# Antibody edits against a Moraxellaceae nucleotidyltransferase domain-containing protein

The target, a nucleotidyltransferase domain-containing protein from Moraxellaceae (residues unprefixed): MHSLTISAQDLQVIRQILPKIGYRVCAFGSRTKDTAKPYSDLDLVIMSDEPISLAKLGEIKEAFAESDLTYKVDVSDWASLSEEFRQRIEPDLVKIGF

The starting antibody Fv (heavy chain H:, light chain L:, each numbered sequentially): VH: QVQLQESGPGLVKPSETLSLTCSVSGGSISDYYWTWIRQPPGKGLEWVGYITYFGVTEYNPSLKSRITISVAPSKNHFSLELTSMTAADTAVYYCARGKVGLSVEIDYWGQGTLVTVSS VL: DIVMTQSPVSLPVTPGEPASISCNSSQSLDFVKGYNQLDWYLQKPGQSPKLMIYLASTRYFGVPDRFSGSGSGTDFTLKISRVEAEDVGVYYCMQNDEPPLTFGPGTRVDIK

Predicted complex (target, then binder):
């Protein structure tokens, strides 16, 4: 099982954004597989049962873009992902904000 | 095999501070929720809080003002300080390891150490 | 905080017979569909608790298959298909959906 390669300072920034999202969130990708570089993207997925609106997704992306994080935050919607992609990332999922 | 072992005083005077240390052997201190849980004699389990390797903490709101949890990665230890002890704080204190992932199950527990607050 | 409840409080059992323990949460533990954030722990007399089931229904390594977990949302069940003497102890459910982590009050399983 994997680490979450995010500093305590950055996690605090993320935790201030999470309540505004209104959904549960997981990380995946390089920052959960010990392959991250300092400027690696943070890959987030919104853990939804039904597709979320484009307006809501835009609000979430904007909140991260306006934050003090120094790297890009890629945000996906779990319900909108293909089954193949979900199966591929599922072993790497890490709850964010826990 | 990962092993967790609590150490610290078994007797604490009222109003004083409890200080416990958990030693982690057979594994790295990184990449887990390093957790304290307590159990008053004859009663159920109460989560005290956790710390991550990176210093992120979560504390039980019922105890939050009295808790400090810290990690010493170079010693493979993490610690609990609980201030202003009263008889209500008498319990077996467990250190434990919470998984980091889609679920956060507690897969390894220490043996527990009884802490008695005597008046 | 998420409040956890369990029933029954005490469950006397006859070896070889089935047993069932209920756990309820004050809010849904369904983190995303199919991923219910509910664990079961067994504390045998004089021992530390041990993980039995996580994600509502996944048996932890080394746990006998006579133990099964089920349920979703707010209602969960732990079943023992044929109780053995070594199954005596207190069973706790615990939610790990959000901090603070909270345990049920426990169900004591004893031999009649």
């Amino acid at each position: 099982m994997h680490s979450l390669t995010i500093s305590a300072q950055d996690l605090q920034v993320i935790r201030q954004i999470l309540p505004k999202i209104g959904y549960r969130v997981c990380a995946f990708g390089s920052r959960t597989k010990d392959t991250a570089k300092p400027y690696s993207d943070l890959d987030l997925v919104i853990m939804s049962d039904e597709p979320i609106s484009l307006a809501k997704l835009g609000e979430i992306k904007e909140a991260f873009a306006e934050s003090d994080l120094t790297y890009k935050v890629d945000v996906s919607d779990w319900a909108s992902l293909s089954e193949e992609f979900r199966q591929r990332i599922e072993p790497d999922l890490v709850k964010i904000g826990f | 095999q990962v092993q967790l072992q609590e150490s610290g005083p078994g007797l604490v005077k009222p109003s004083e501070t409890l200080s416990l240390t958990c030693s982690v052997s057979g594994g790295s201190i990184s990449d887990y929720y390093w957790t304290w849980i307590r159990q008053p004699p004859g009663k159920g389990l109460e989560w005290v809080g956790y710390i991550t390797y990176f210093g992120v903490t979560e504390y039980n709101p019922s105890l939050k003002s009295r808790i400090t949890i810290s990690v010493a990665p170079s010693k493979n230890h993490f610690s609990l300080e609980l201030t202003s002890m009263t008889a209500a704080d008498t319990a077996v204190y467990y250190c434990a390891r919470g998984k980091v992932g889609l679920s956060v199950e507690i897969d390894y527990w220490g043996q527990g150490t009884l802490v008695t607050v005597s008046s | 905080d998420i409040v956890m409840t369990q029933s029954p409080v005490s469950l006397p059992v006859t070896p070889g017979e089935p047993a069932s323990i209920s756990c309820n949460s004050s809010q849904s533990l369904d983190f995303v569909k199919g991923y219910n954030q509910l664990d079961w722990y067994l504390q045998k007399p004089g021992q530390s608790p041990k993980l039995m089931i996580y994600l509502a229904s996944t048996r932890y390594f080394g746990v006998p298959d006579r133990f099964s977990g089920s349920g979703s949302g707010t209602d969960f069940t732990l079943k023992i298909s044929r109780v053995e003497a070594e199954d005596v102890g207190v069973y706790y459910c615990m939610q790990n959906d959000e901090p603070p982590l909270t345990f049920g009050p426990g169900t004591r399983v004893d031999i009649k």

All structures and binding outcomes here are computed predictions rather than measurements.

## 1. H:V104I

Give me a call on H:V104I: keep, cut, or indifferent? Cut; predicted binding worsens sharply against the reference, the best design so far and here the starting one. H:V104, in CDR-H3, packs against the target's F98. Isoleucine adds just one carbon, yet the mutant has no reliable pose, suggesting little spare room.

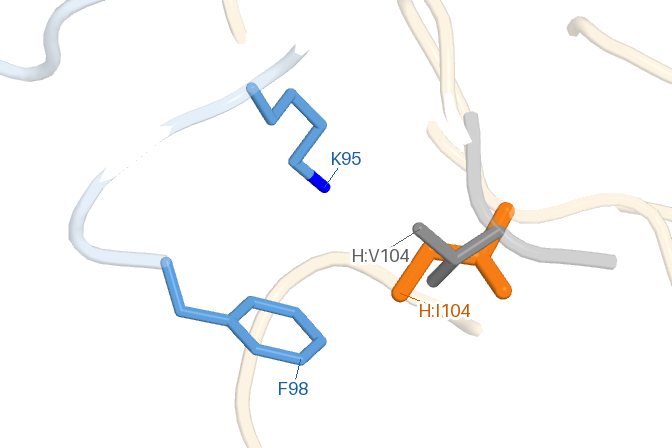
H:V104I near K95 and F98, with the old side chain gray, the new one orange and target residues blue. Throughout, dashed lines are the polar contacts of just the one model drawn; the discussion ignores those that don't recur across predictions.

## 2. H:D31S and H:G101A

How should the H:D31S, H:G101A mutant rank against the reference? Far below it in predicted binding. H:D31 in CDR-H1 touches S3, while H:G101 in CDR-H3 makes a backbone-to-backbone hydrogen bond with K95. The mutant cannot be placed confidently, so contacts do not reveal which edit hurts.

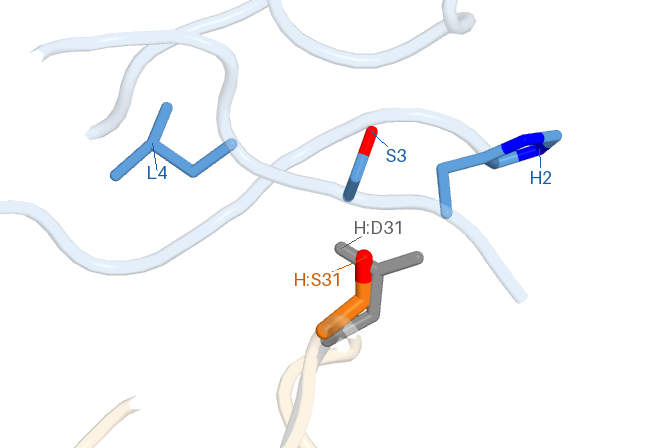
H:D31S near H2, S3 and L4, overlaid on the reference pose.

## 3. H:L102V and L:Y35R

Do H:L102V and L:Y35R together damage binding? They do; predicted binding suffers badly. H:L102 packs against L93 and bonds to its backbone, and L:Y35 in CDR-L1 packs against and hydrogen-bonds to E90. Arginine might seem a natural partner for that glutamate, but no dependable pose emerges. Either edit could remove needed packing.

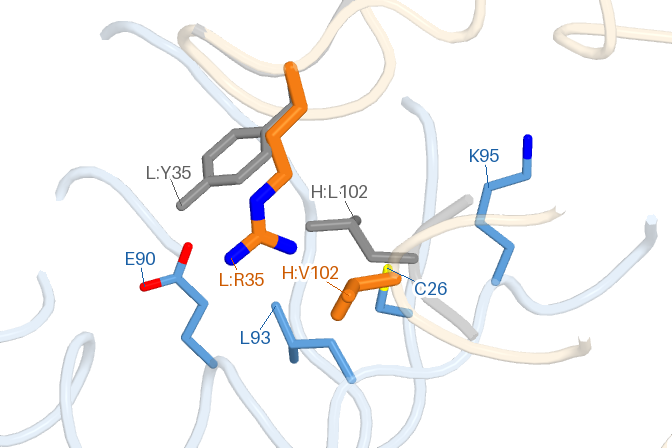
H:L102V and L:Y35R with C26, E90, L93 and K95, overlaid on the reference pose.

## 4. H:G98L and H:G101R

Can I order H:G98L with H:G101R without worrying about losing binding? Going by the prediction, yes; binding should improve. H:R101 keeps glycine's backbone bond to K95, packs against M1 and V94, and hydrogen-bonds to the backbone of H2. Arginine's long stem and polar tip plausibly suit this mixed surface. Position H:98 makes no steady contact before or after, though leucine could help shape CDR-H3. Both edits enter the reference.

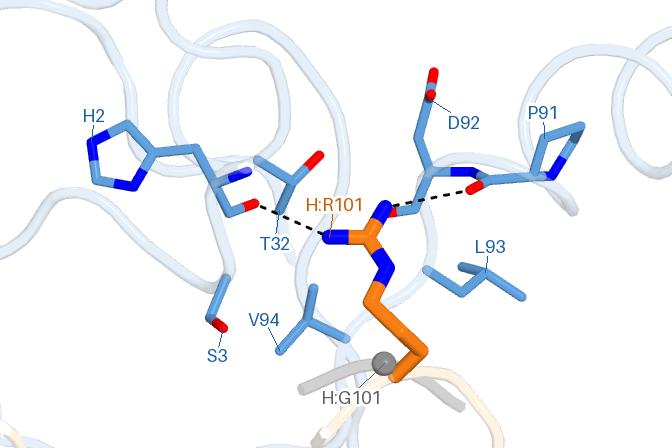
H:G101R among H2, S3, T32 and P91 through V94.

## 5. H:R101G and L:K33R

Would the H:R101G, L:K33R mutant bind less well than the reference? Yes, it is predicted to. Glycine retains only the K95 backbone bond. In CDR-L1, L:K33 bonds through its backbone to D49, whereas L:R33 packs against W78 and approaches the like-charged R86. Lost contacts and repulsion may both contribute.

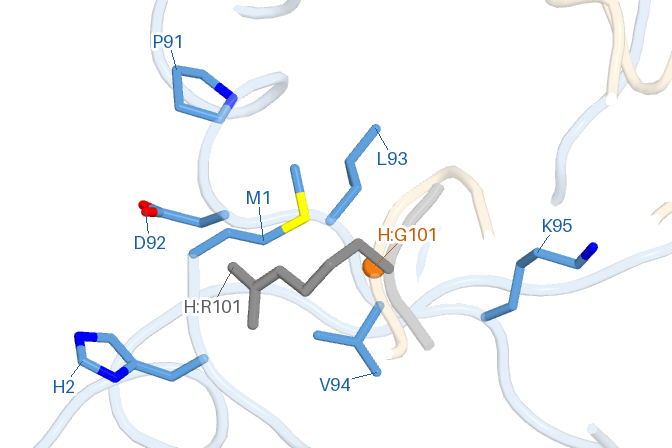
H:R101G near M1, H2 and P91 through K95.

## 6. H:F54D

Keep H:F54D, cut it, or call it indifferent? Keep; predicted binding improves. H:F54 in CDR-H2 packs against the helical residues A8 and L11. Aspartate still touches both and adds a salt bridge to R15. That charge pairing probably outweighs the lost ring and the hydrogen bonds lost from H:D31 to S3 and H:Y50 to R15. This mutant becomes the reference.

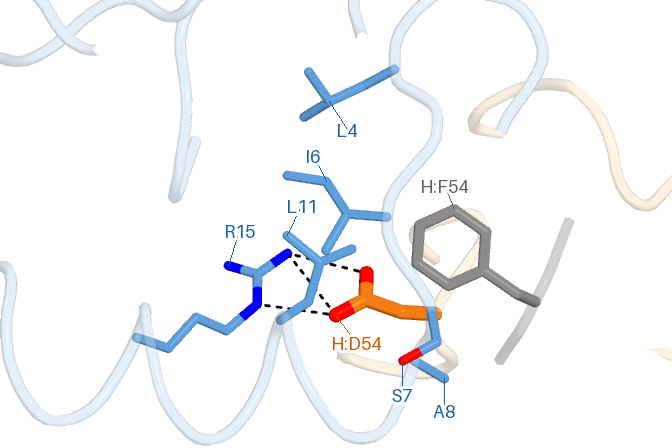
H:F54D beside A8, L11 and R15.

## 7. L:F31D

Where should L:F31D rank against the reference? Far below it in modelled binding. L:F31 in CDR-L1 lies against R24, C26, M47 and K95. Aspartate forms salt bridges with R24 and K95 but loses the packing on C26, M47 and K95. Here charge pairing apparently cannot replace a ring covering a partly hydrophobic patch.

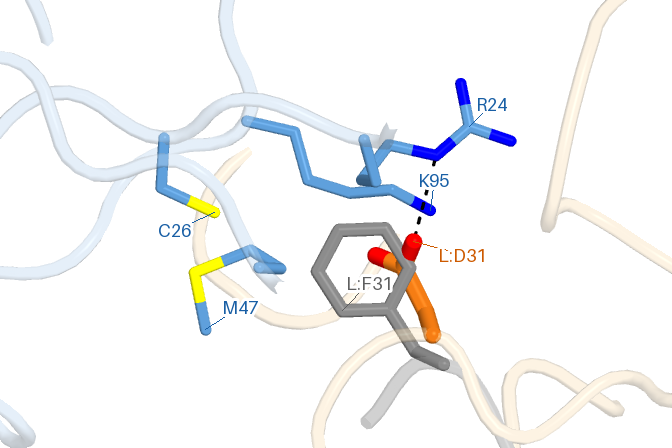
L:F31D with R24, C26, M47 and K95.

## 8. H:Y53F and L:N96Y

Does combining H:Y53F and L:N96Y damage binding? It doesn't; predicted binding improves. Position H:53 in CDR-H2 still packs against L4 and L11, and L:96 in CDR-L3 keeps its backbone bond to K95. Elsewhere, H:R101 gains a bond to the D92 backbone and L:D30 bonds to R24. Dropping a hydroxyl beside leucines may help, but the edited residues' unchanged contacts do not explain the gain. Both edits join the reference.

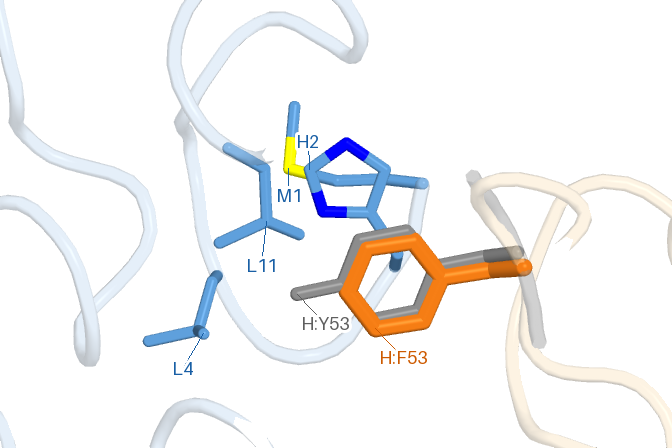
H:Y53F near M1, H2, L4 and L11.

## 9. H:V56T and H:R101F

Can I order H:V56T with H:R101F without risking binding? No, predicted binding drops steeply. H:V56 in CDR-H2 packs against R15, and H:R101 now hydrogen-bonds to the backbones of T32 and D92. Threonine makes the first site more polar, and phenylalanine cannot supply arginine's side-chain bonds. With no trustworthy pose, this mutant cannot separate the effects.

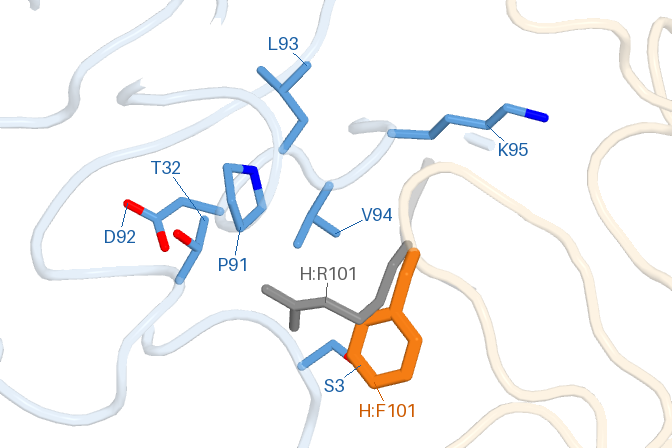
H:R101F near T32 and P91 through K95, overlaid on the reference pose.

## 10. L:D30M and L:Y96F

Would the L:D30M, L:Y96F mutant bind less well than the reference? Yes, far less well in the model. L:D30 bonds through its backbone to R24, which methionine only grazes, and neighbouring L:F31 loses its own bond to R24. L:F96 keeps the K95 bond and adds packing on F98, but H:Y33 and H:V100 lose theirs. Either disturbance could matter.

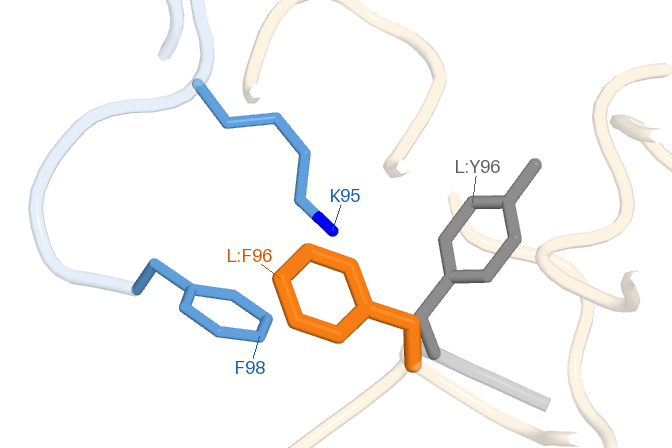
L:Y96F beside K95 and F98.

## 11. H:R101Y and L:Q37E

What is the call on H:R101Y with L:Q37E? Cut; computed binding is much worse. L:Q37 hydrogen-bonds to K95, so glutamate could in principle form a salt bridge. Tyrosine, however, lacks the flexible, charged tip that H:R101 offers T32 and D92. The pose is too uncertain to assign blame.

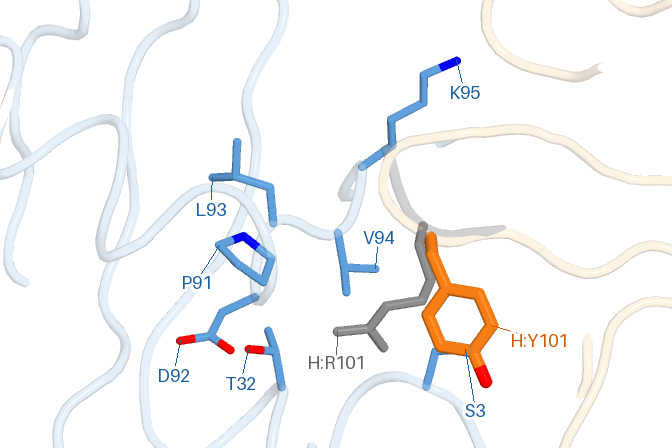
H:R101Y near T32 and P91 through K95, overlaid on the reference pose.

## 12. L:F31V and L:Y35N

How does the L:F31V, L:Y35N mutant rank against the reference? Far lower in predicted binding. Valine still touches R24 and M47 but misses C26 and K95. L:Y35 packs against W78 and E90, while asparagine merely brushes E90. The H:D54 salt bridge also disappears. Smaller side chains seem to leave this face poorly covered.

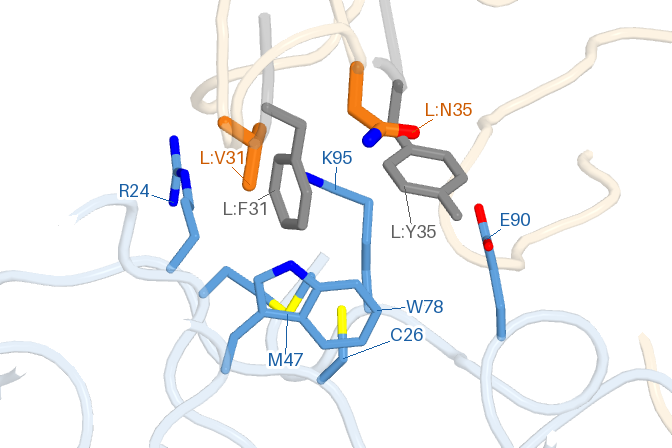
L:F31V and L:Y35N with R24, C26, M47, W78, E90 and K95.

## 13. H:R101F

Does H:R101F alone damage binding? It does; predicted binding suffers severely, and no convincing pose remains. This edit is thus enough to account for mutant 9, leaving H:V56T unresolved. Since glycine here allows a pose, the ring probably fits badly as well as forfeiting the bonds to T32 and D92.

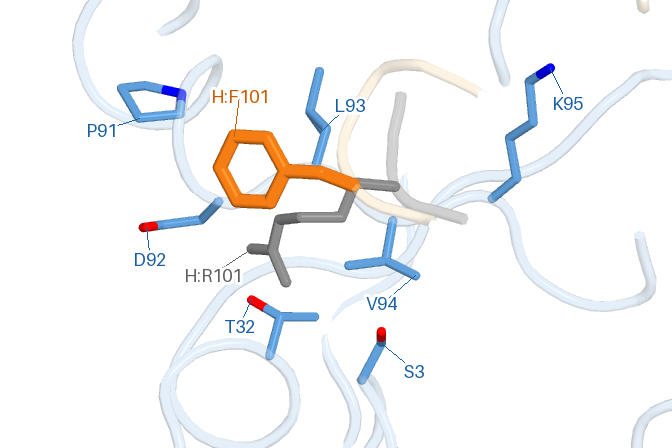
H:R101F near S3, T32 and P91 through K95, overlaid on the reference pose.

## 14. H:Y50V and L:Y35I

Can I order H:Y50V with L:Y35I and count on retaining binding? No, a large drop is predicted. Valine at H:50 in CDR-H2 still touches F98, but the surrounding packing rearranges and H:V104 loses contact. Isoleucine at L:35 keeps E90 and loses W78. Hydrophobicity without aromatic bulk may be insufficient at one or both sites.

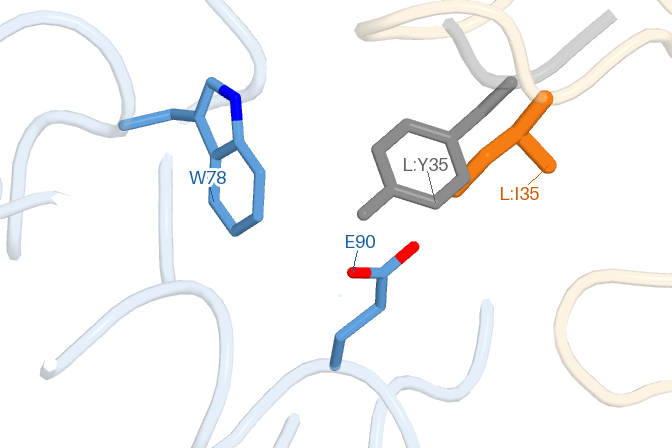
L:Y35I beside W78 and E90.

## 15. H:F53Y and H:R101Q

Would the H:F53Y, H:R101Q mutant bind less well than the reference? Yes, much less well by prediction. Tyrosine leaves L4 and L11 for S3. Glutamine keeps the K95 backbone bond and hydrogen-bonds to H2 and the P91 backbone, but gives up T32, D92 and V94. Tyrosine reaches both leucines in earlier designs, so its hydroxyl alone need not explain the shift.

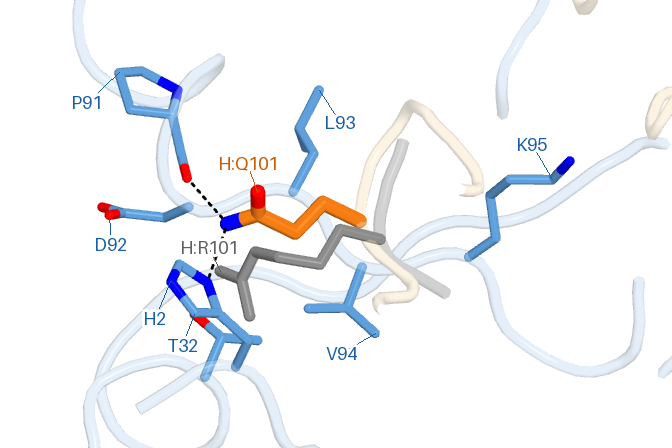
H:R101Q near H2, T32 and P91 through K95.

## 16. H:F53Q and L:Y96L

Should I keep or cut H:F53Q with L:Y96L? Cut; predicted binding worsens greatly. Glutamine trades packing on L4 and L11 for hydrogen bonds to S3 and the L4 backbone. L:L96 preserves the K95 backbone bond. Lost hydrophobic contact is a plausible cause, although neither edit is tested alone.

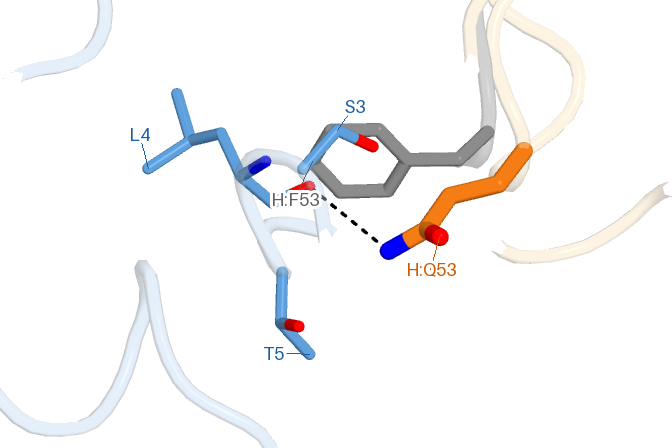
H:F53Q near S3, L4 and T5, with the reference overlaid on the mutant's pose.

## 17. L:V32Y

How should L:V32Y rank against the reference? Far below it in predicted binding. L:V32 in CDR-L1 packs against M47, S48 and W78. Tyrosine adds hydrogen bonds to W78 and the S48 backbone, but H:L102 loses its bond to L93, and L:D30 and L:F31 lose theirs to R24. The larger side chain may push the loops out of position.

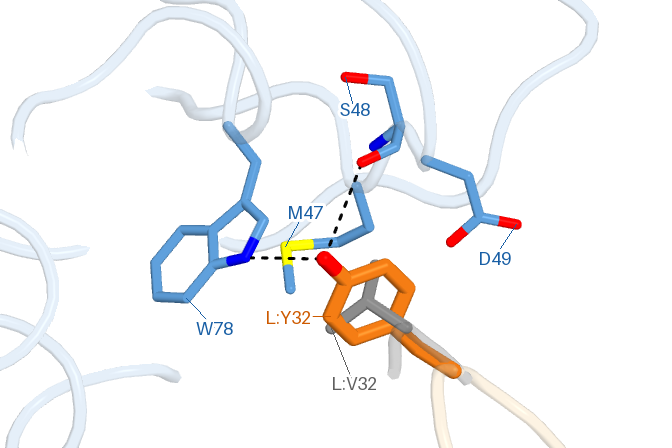
L:V32Y with M47, S48, D49 and W78.

## What this target wants

The best design is mutant 8, carrying H:Y53F, H:F54D, H:G98L, H:G101R and L:N96Y, and it is predicted to bind far better than the start.

Its sequence: VH: QVQLQESGPGLVKPSETLSLTCSVSGGSISDYYWTWIRQPPGKGLEWVGYITFDGVTEYNPSLKSRITISVAPSKNHFSLELTSMTAADTAVYYCARLKVRLSVEIDYWGQGTLVTVSS VL: DIVMTQSPVSLPVTPGEPASISCNSSQSLDFVKGYNQLDWYLQKPGQSPKLMIYLASTRYFGVPDRFSGSGSGTDFTLKISRVEAEDVGVYYCMQYDEPPLTFGPGTRVDIK

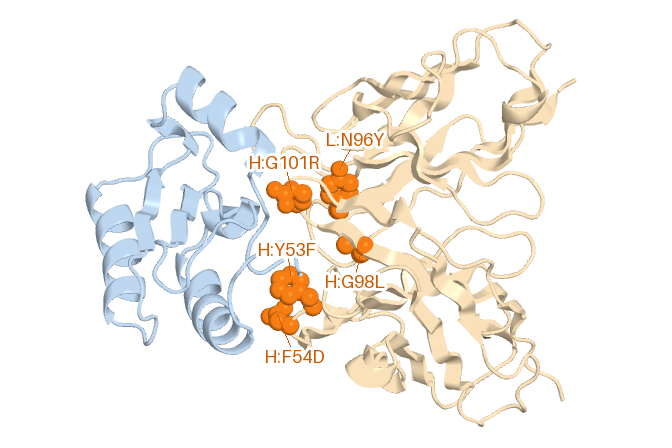
The final complex, with the target pale blue, the binder pale orange and changed side chains as orange spheres.

The predictions favor a CDR-H3 whose backbone bonds to L93 and K95, with leucine at H:102 and arginine at H:101 reaching the T32 and D92 backbones. Around the target's F98, they favor retaining H:Y33, H:Y50, H:V100 and the compact H:V104. Near the helix, they favor an aromatic H:53 against L4 and L11, and aspartate at H:54 facing R15.

On the light chain, they favor rings at L:31, over C26 and M47, and at L:35, against W78 and E90, with a small hydrophobic L:32. L:Q37 and the L:Y96 backbone hold K95, while L:D97 pairs with R24. Preferences at H:50, H:53, H:102 and L:35 rest on paired edits and are less certain.

The clearest things to avoid are phenylalanine at H:101, extra bulk at H:104 or L:32, and aspartate at L:31. New polar contacts seem to pay only when the surrounding packing and backbone bonds largely survive.